A binder at this site on the Rap1a/Tai family immunity protein from Massilia faced a mixed surface, with aliphatic and aromatic side chains lying among charged ones across helices and a loop. The chemical problem was to cover nonpolar groups without burying a charge that had no partner. All structures and outcomes here were computed, and none was measured.

Target sequence: MNNLAALVALMLPLLSHAAPVPQLAGDELVLKYFGDPLTREGMPKGRAFVDRETARAYMDGIIDLTEGRSWCDPRNAPTHEIHTDVVHAIATLSAERRKSNAAVLVEQALVVRYPCKITKGNR

Starting minibinder, 93 residues: SRVFSEEEIEELIDKLEEIAAAKDDDDDDDIEEAVEFIIDVLEELEEIMDEIDNPEMMGNYPPVRKLASSDDPEREDVKMAAIMLISMLEFLL

Predicted structure:
């Protein structure tokens, strides 16, 4: 009797998960940042600016959520330097890995490039 | 030291845009030619990198070389390298 209720309770969180297909892939984020030649042809002069601003805002949302939690910026690096480090890290992943969710890849890049120091409480 | 004219830079960008726009059904010969072209451009840029003193342009050089110099570059790696190399060259205009 209690085992059936436990199984139903465990299934409820699974039903709340929507399709986990990434809305933005890592390679699409990088292409927006640097400019995609396929989208430049015939486009208005301001499209490259809008795409770069979109990529920057996307990364800023992840940065705001995760700084001090999974990665640290003790040097207070300029924002454009952080963005560049992230897009370079993502761009040099394998083509298959670059197709993963951009938000996940942004945080992973931040964790690698900007590790939190372990010197707290050491004196 | 070598100097690129604006016309040379624009011609390099035009060719890199063709590489970045290449269809997925292009032959492997096109990939090998694109890699050779990208490496040639990188080698010419390397001759002047010390004089440029542009951190944003210089920051793109290692990732572009890594993408183009992999043992078995995929078409998507070559396209990404071309896109990033275009971004570098635009700093010279």
């Amino acid at each position: 009797m209690n085992n059936l209720a436990a199984l139903v309770a465990l299934m409820l969180p699974l039903l709340s998960h929507a399709a986990p297909v990434p809305q933005l892939a890592g390679d699409e984020l990088v292409l927006k940042y640097f400019g995609d030649p396929l989208t430049r042809e015939g486009m208005p002069k301001g499209r490259a600016f809008v795409d770069r601003e979109t990529a920057r805002a996307y990364m800023d949302g992840i940065i705001d959520l995760t700084e001090g939690r999974s990665w640290c910026d003790p040097r207070n690096a300029p924002t454009h330097e952080i963005h560049t480090d992230v897009v370079h890290a993502i761009a040099t992943l394998s083509a298959e890995r670059r197709k993963s969710n951009a938000a996940v890849l942004v945080e992973q890049a931040l964790v690698v490039r900007y590790p939190c120091k372990i010197t707290k409480g050491n004196r | 030291s070598r100097v690129f004219s604006e016309e040379e830079i624009e011609e390099l960008i035009d060719k890199l845009e063709e590489i970045a726009a290449a269809k997925d059904d292009d032959d492997d010969d096109d990939i090998e030619e694109a890699v050779e072209f990208i490496i040639d451009v990188l080698e010419e840029l390397e001759e002047i990198m010390d004089e440029i003193d542009n951190p944003e342009m210089m920051g793109n050089y290692p990732p572009v070389r890594k993408l183009a110099s992999s043992d078995d570059p995929e078409r998507e790696d070559v396209k990404m390298a071309a896109i990033m190399l275009i971004s570098m060259l635009e700093f010279l205009l």

At the start, binder helix 4 laid M80, I83 and M84 against the target, flanked by salt bridges from D77 to target R98 and from E90 to target R40. Helix 3 met target H88 and T92, and helix 1 reached the target loop at P37 and R40. Each candidate was compared with the baseline, the best design up to that point. Residues belong to the binder unless marked as the target's.

Candidate 1, L67T with I83F, was predicted to bind far worse and could not be placed reliably on the target. I83 had packed against target L31 and P37, while L67 on helix 3 only grazed the surface. The phenyl ring may have been too bulky, although the two effects could not be separated.

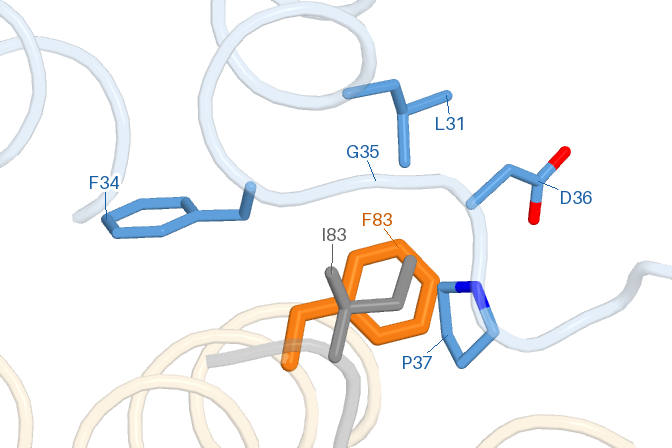
I83F beside target L31, F34 and P37, with the old side chain gray, the new one orange and target residues blue. The close-ups each come from a single predicted structure, whose polar contacts are dashed; some don't hold up in repeat predictions, and the text doesn't count them.

Candidate 2 carried K66Q, M84H and E90R, and predicted affinity fell sharply, leaving no trustworthy binding mode. K66 had rested on target T92, and M84 on target F34 and A91. A polar ring at that nonpolar contact was a plausible cost, as was turning the partner of target R40 into another arginine.

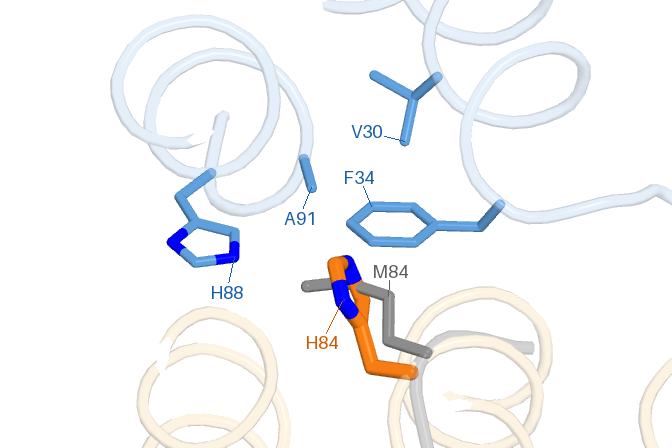
M84H laid onto the earlier pose, near target V30, F34, H88 and A91.

In candidate 3, K66I, L67F and E76F were predicted to destabilize the complex greatly. E76 on helix 4 had touched target A95 and made a backbone hydrogen bond with target R98. Two new rings might have crowded this area, but the bound geometry was too uncertain to tell.

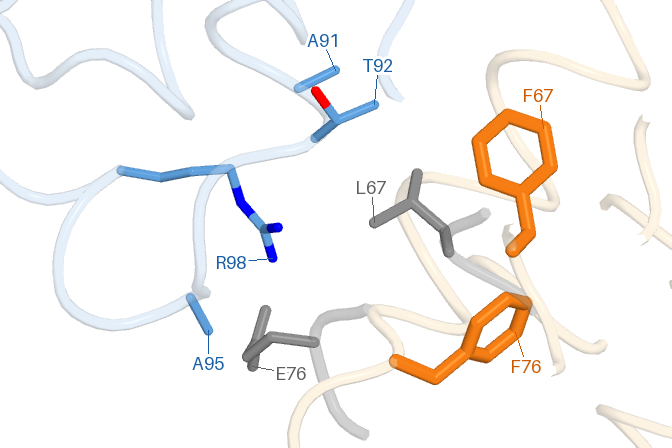
L67F and E76F laid onto the earlier pose, near target A91, T92, A95 and R98.

Candidate 4, E76S with M80I, was predicted to bind far better and became the baseline. S76 gave up target A95 and hydrogen-bonded to target R98. M80 had contacted target D27, V30 and A91, whereas I80 lay against target V30 and R98. Elsewhere, E74 picked up target A95, and K79 gained packing with target L31 and a salt bridge to target D36, though M84 lost target A91. The two shorter side chains may together have let helix 4 settle more favorably.

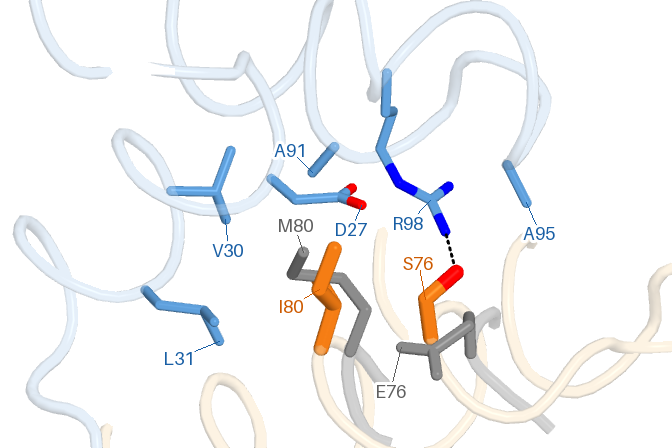
M80I and E76S among target D27, V30, A91, A95 and R98.

With E17D, A21F and D77N in candidate 5, predicted affinity decreased steeply. On helix 1, E17 had touched target P37 and paired with target R40, but the shorter aspartate held neither. N77 reduced a salt bridge with target R98 to a hydrogen bond, and K79 lost its contacts. F21 added target P37 to an existing contact with target L38, apparently too little to offset the lost ion pairs.

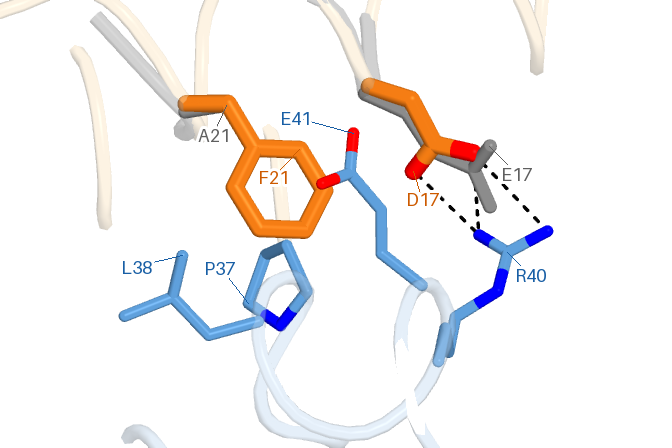
E17D and A21F beside target P37, L38 and R40.

Candidate 6 combined E17I, A20V and M84S and was predicted to bind much worse, with no dependable placement. Isoleucine could not keep the salt bridge to target R40, valine added bulk beside target P37, and serine was probably too small and polar to cover target F34.

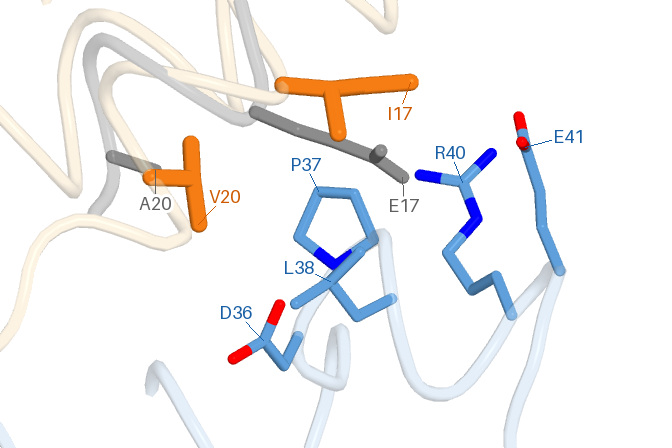
E17I and A20V beside target P37, L38 and R40.

Candidate 7 carried P63V, K79R and N90 in place of glutamate (E90N), and predicted affinity increased, so all three were kept. On helix 3, P63 had touched only target H88, while V63 also reached target A91 and T92. I80 gained target D27 and L31. R79 stayed on target L31 without the bridge to target D36, and N90 let go of target R40. Broader packing seemed to outweigh the lost salt bridges.

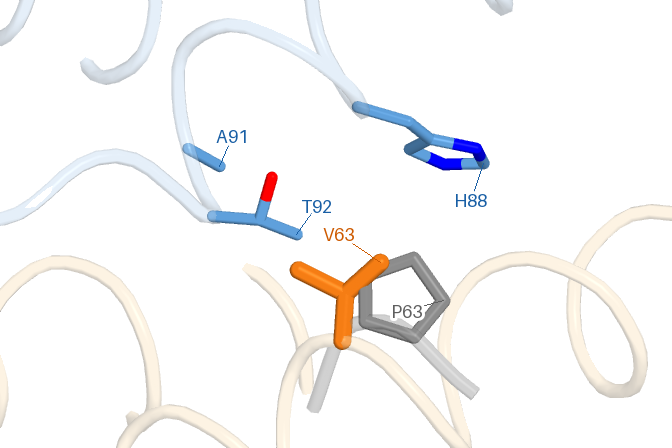
P63V against target H88, A91 and T92.

In candidate 8, K66L, E74Y and I80A were predicted to destabilize the complex severely, and no clear bound arrangement emerged. K66 had contacted target T92, and the loop residue E74 target A95. I80 had spanned target D27, V30, L31 and R98, so cutting it to a methyl group likely left a central gap.

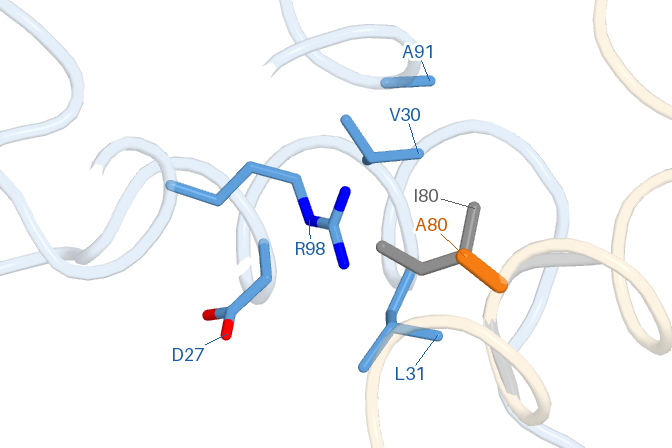
I80A laid onto the earlier pose, near target D27, V30, L31 and R98.

Candidate 9, with K66L, I80K and I83V, was predicted to bind far worse, its position on the target unresolved. Lysine at 80 would have brought a charge against target V30 and L31, a possible desolvation cost. Valine shortened a side chain that had covered target L31, F34 and P37. K66L, shared with the previous candidate, could also have contributed.

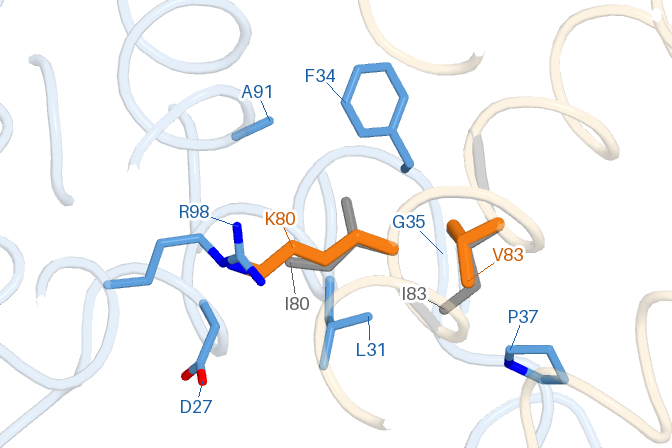
I80K and I83V laid onto the earlier pose, near target D27, L31, F34, P37 and R98.

E17Y and D77S, in candidate 10, caused a large decrease in predicted affinity and gave no credible complex. The pair removed salt bridges at opposite ends of the site, to target R40 and R98 respectively. Which loss mattered more could not be read from this candidate alone.

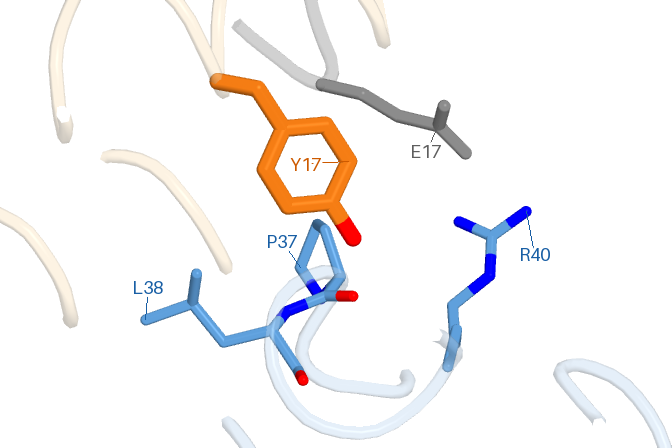
E17Y laid onto the earlier pose, near target P37, L38 and R40.

Candidate 11 introduced A20V, E56K and S76D and was predicted to bind much worse. D76 traded the hydrogen bond to target R98 for a salt bridge to target K99, but sat close to the like charge of target D27. Repulsion may have shifted helix 4, since E74, R79 and I80 all lost packing. V20 touched target L38 instead of P37, and position 56 lost only a faint contact with target F34.

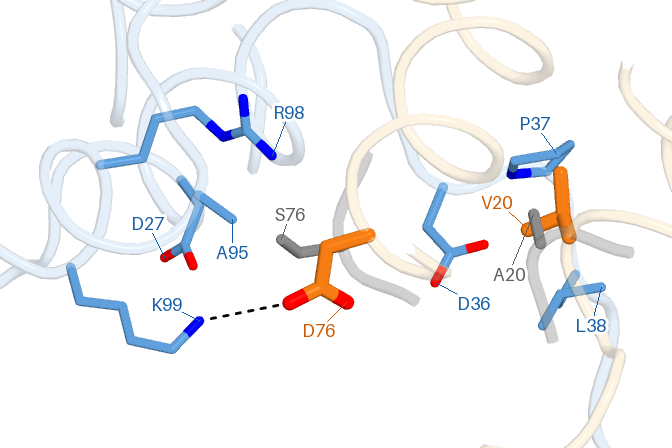
S76D and A20V with target D27, P37, L38, R98 and K99.

For candidate 12, L67E, R79L and I83P, predicted affinity dropped greatly, and the binder found no convincing seat. Proline within helix 4 probably distorted the stretch facing target L31, F34 and P37. The other substitutions altered the contact of R79 with target L31 and put a charge near target A91.

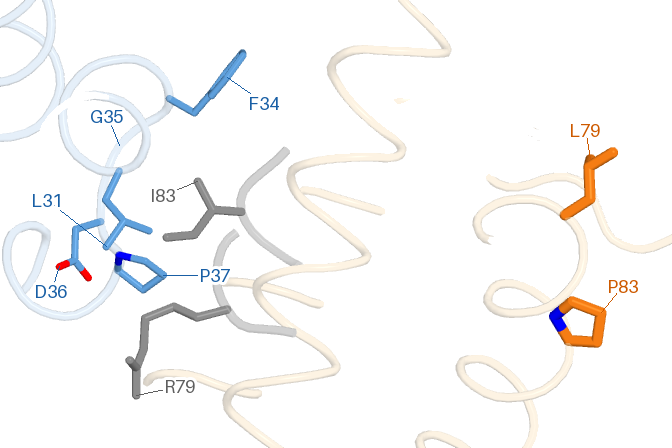
I83P and R79L laid onto the earlier pose, near target L31, F34 and P37.

Candidate 13 made N60D, D77A and I80M, which were predicted to destabilize the complex strongly and left its geometry in doubt. N60 had packed against target F34 and hydrogen-bonded to target H88. Alanine at 77 removed the charge that paired with target R98, perhaps the greater cost, as methionine at 80 had been accommodated in the starting design.

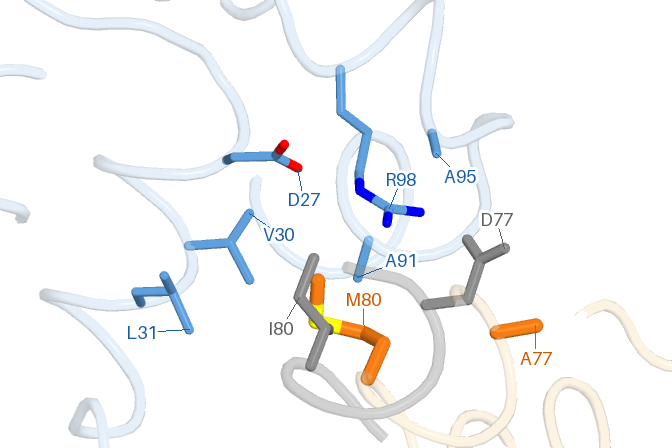
I80M and D77A among target D27, V30, L31 and R98.

Candidate 14, with N60G, S76I and R79E, was predicted to bind far worse. G60 only brushed target H88, and I76 lay against target D27 instead of bonding to target R98, so both hydrogen bonds were gone. E79 still touched target L31, but E74 lost target A95 and I80 lost target D27 and V30. The small polar residues may have been holding the surrounding packing in register.

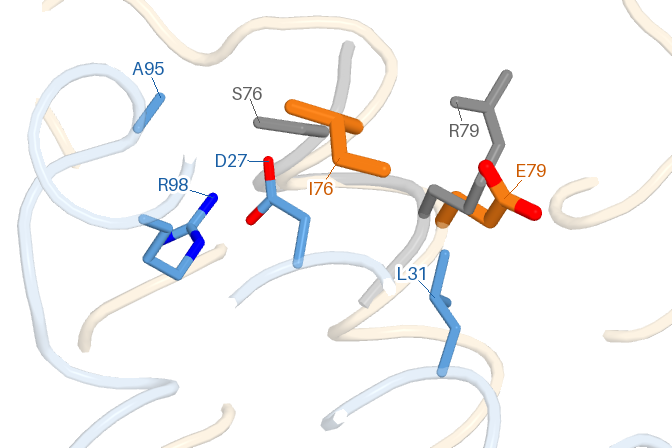
S76I and R79E near target D27, L31, A95 and R98.

With A20R, G59T and R79F in candidate 15, predicted affinity decreased sharply. R20 kept target P37, added target L38 and formed a salt bridge with target D36, while T59 stayed marginal near target H88. F79 lost the contact with target L31. These mixed changes did not explain so large a decline.

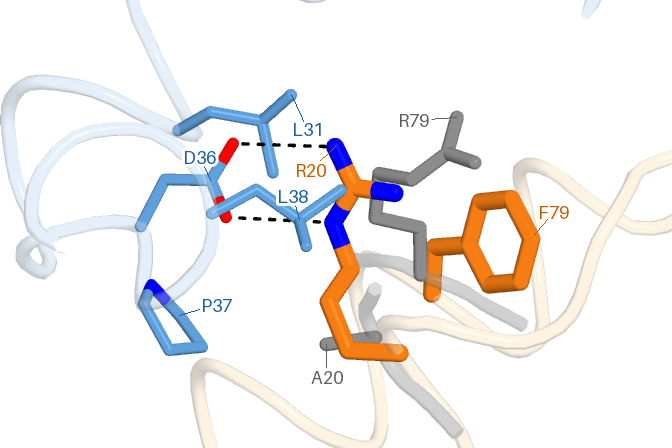
A20R and R79F beside target L31, D36, P37 and L38.

Candidate 16 combined E17Y, I83A and M84I, was predicted to stabilize the complex, and became the baseline. Y17 exchanged the salt bridge for packing against target P37 and R40, both suitable partners for an aromatic ring. A83 kept only target P37, and I84 retained target F34. R79 gained target L38 and a salt bridge to target D36, perhaps using room freed at 83, although N60 lost target F34 and I80 lost target V30. That E17Y was tolerated here suggested that D77S had been the liability in candidate 10, though the backgrounds differed.

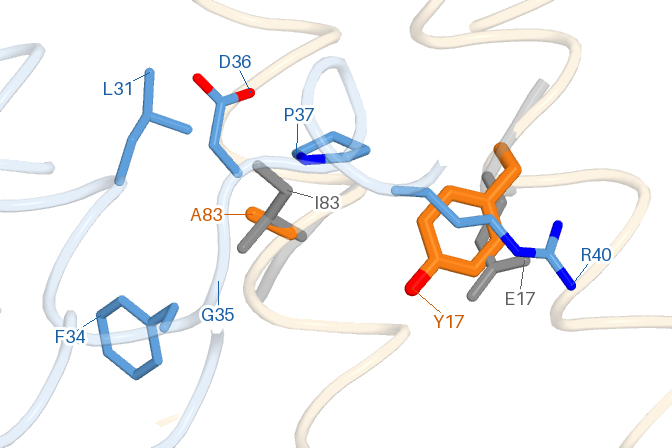
I83A and E17Y with target L31, F34, D36, P37 and R40.

In candidate 17, M57L, L67I and N90E left predicted affinity essentially unchanged, and the baseline stood. Position 57 remained off the interface, I67 turned a glancing contact into packing with target A91 and T92, and E90 restored its bridge to target R40. That bridge seemed to be worth little, consistent with candidate 7.

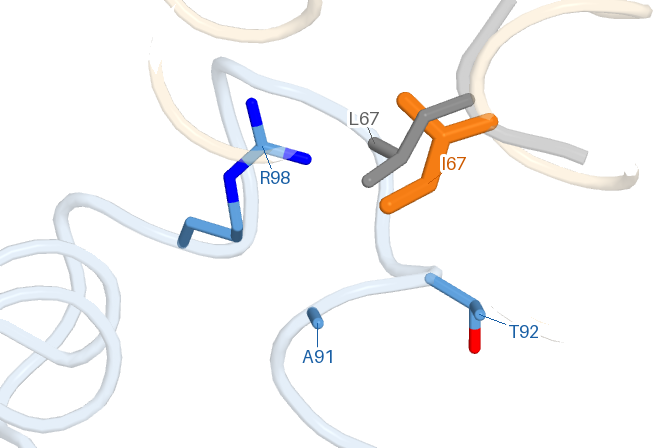
L67I beside target A91, T92 and R98.

Candidate 18, with S76D, I80Y and I84Y, was predicted to bind much worse and yielded no reliable bound structure. The tyrosines were probably too large for the spaces that the isoleucines had filled against target L31 and F34. Aspartate at 76 may again have been repelled by target D27.

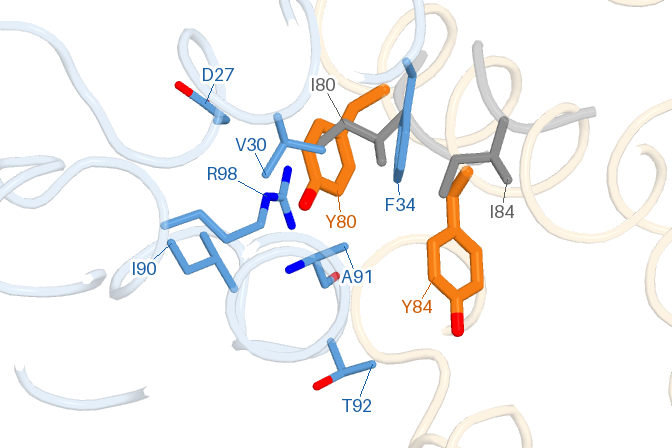
I80Y and I84Y laid onto the earlier pose, near target D27, V30, F34, A91 and R98.

The best design was candidate 16, predicted to bind far better than the start, with a confidently modelled interface. It carried E17Y, P63V, E76S, K79R, M80I, I83A, M84I and E90N.

Final sequence: SRVFSEEEIEELIDKLYEIAAAKDDDDDDDIEEAVEFIIDVLEELEEIMDEIDNPEMMGNYPVVRKLASSDDPERSDVRIAAAILISMLNFLL

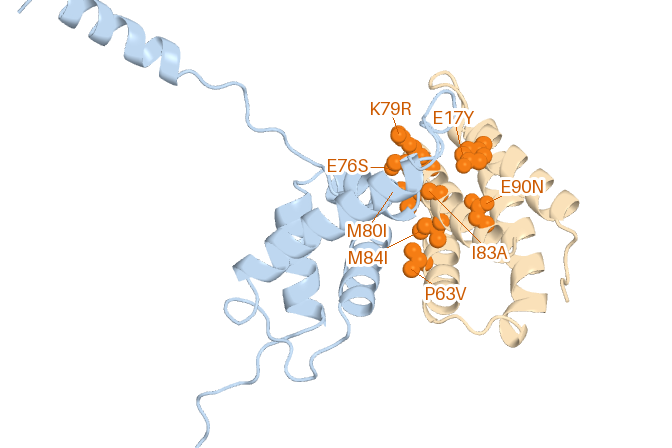
The final complex, with the target pale blue, the binder pale orange and side chains that differ from the start as orange spheres.

Because substitutions always came in groups, the preferences at single positions remained inferences. The predictions favored a compact aliphatic face on helix 4, with isoleucine at 80 against target D27, L31 and R98, isoleucine at 84 on target F34, and as little as alanine at 83 on target P37. Around it they favored matched polar partners: S76 and D77 for target R98, N60 for target H88, and R79 lying along target L31 and pairing with target D36. Valine at 63 and lysine at 66 covered target T92, while Y17 and A20 covered target P37 and D14 paired with target R40. The predictions disfavored candidates that put aromatics at 80, 83 or 84, alanine or lysine at 80, proline at 83 or aspartate at 76, and every candidate that took the negative charge from 77.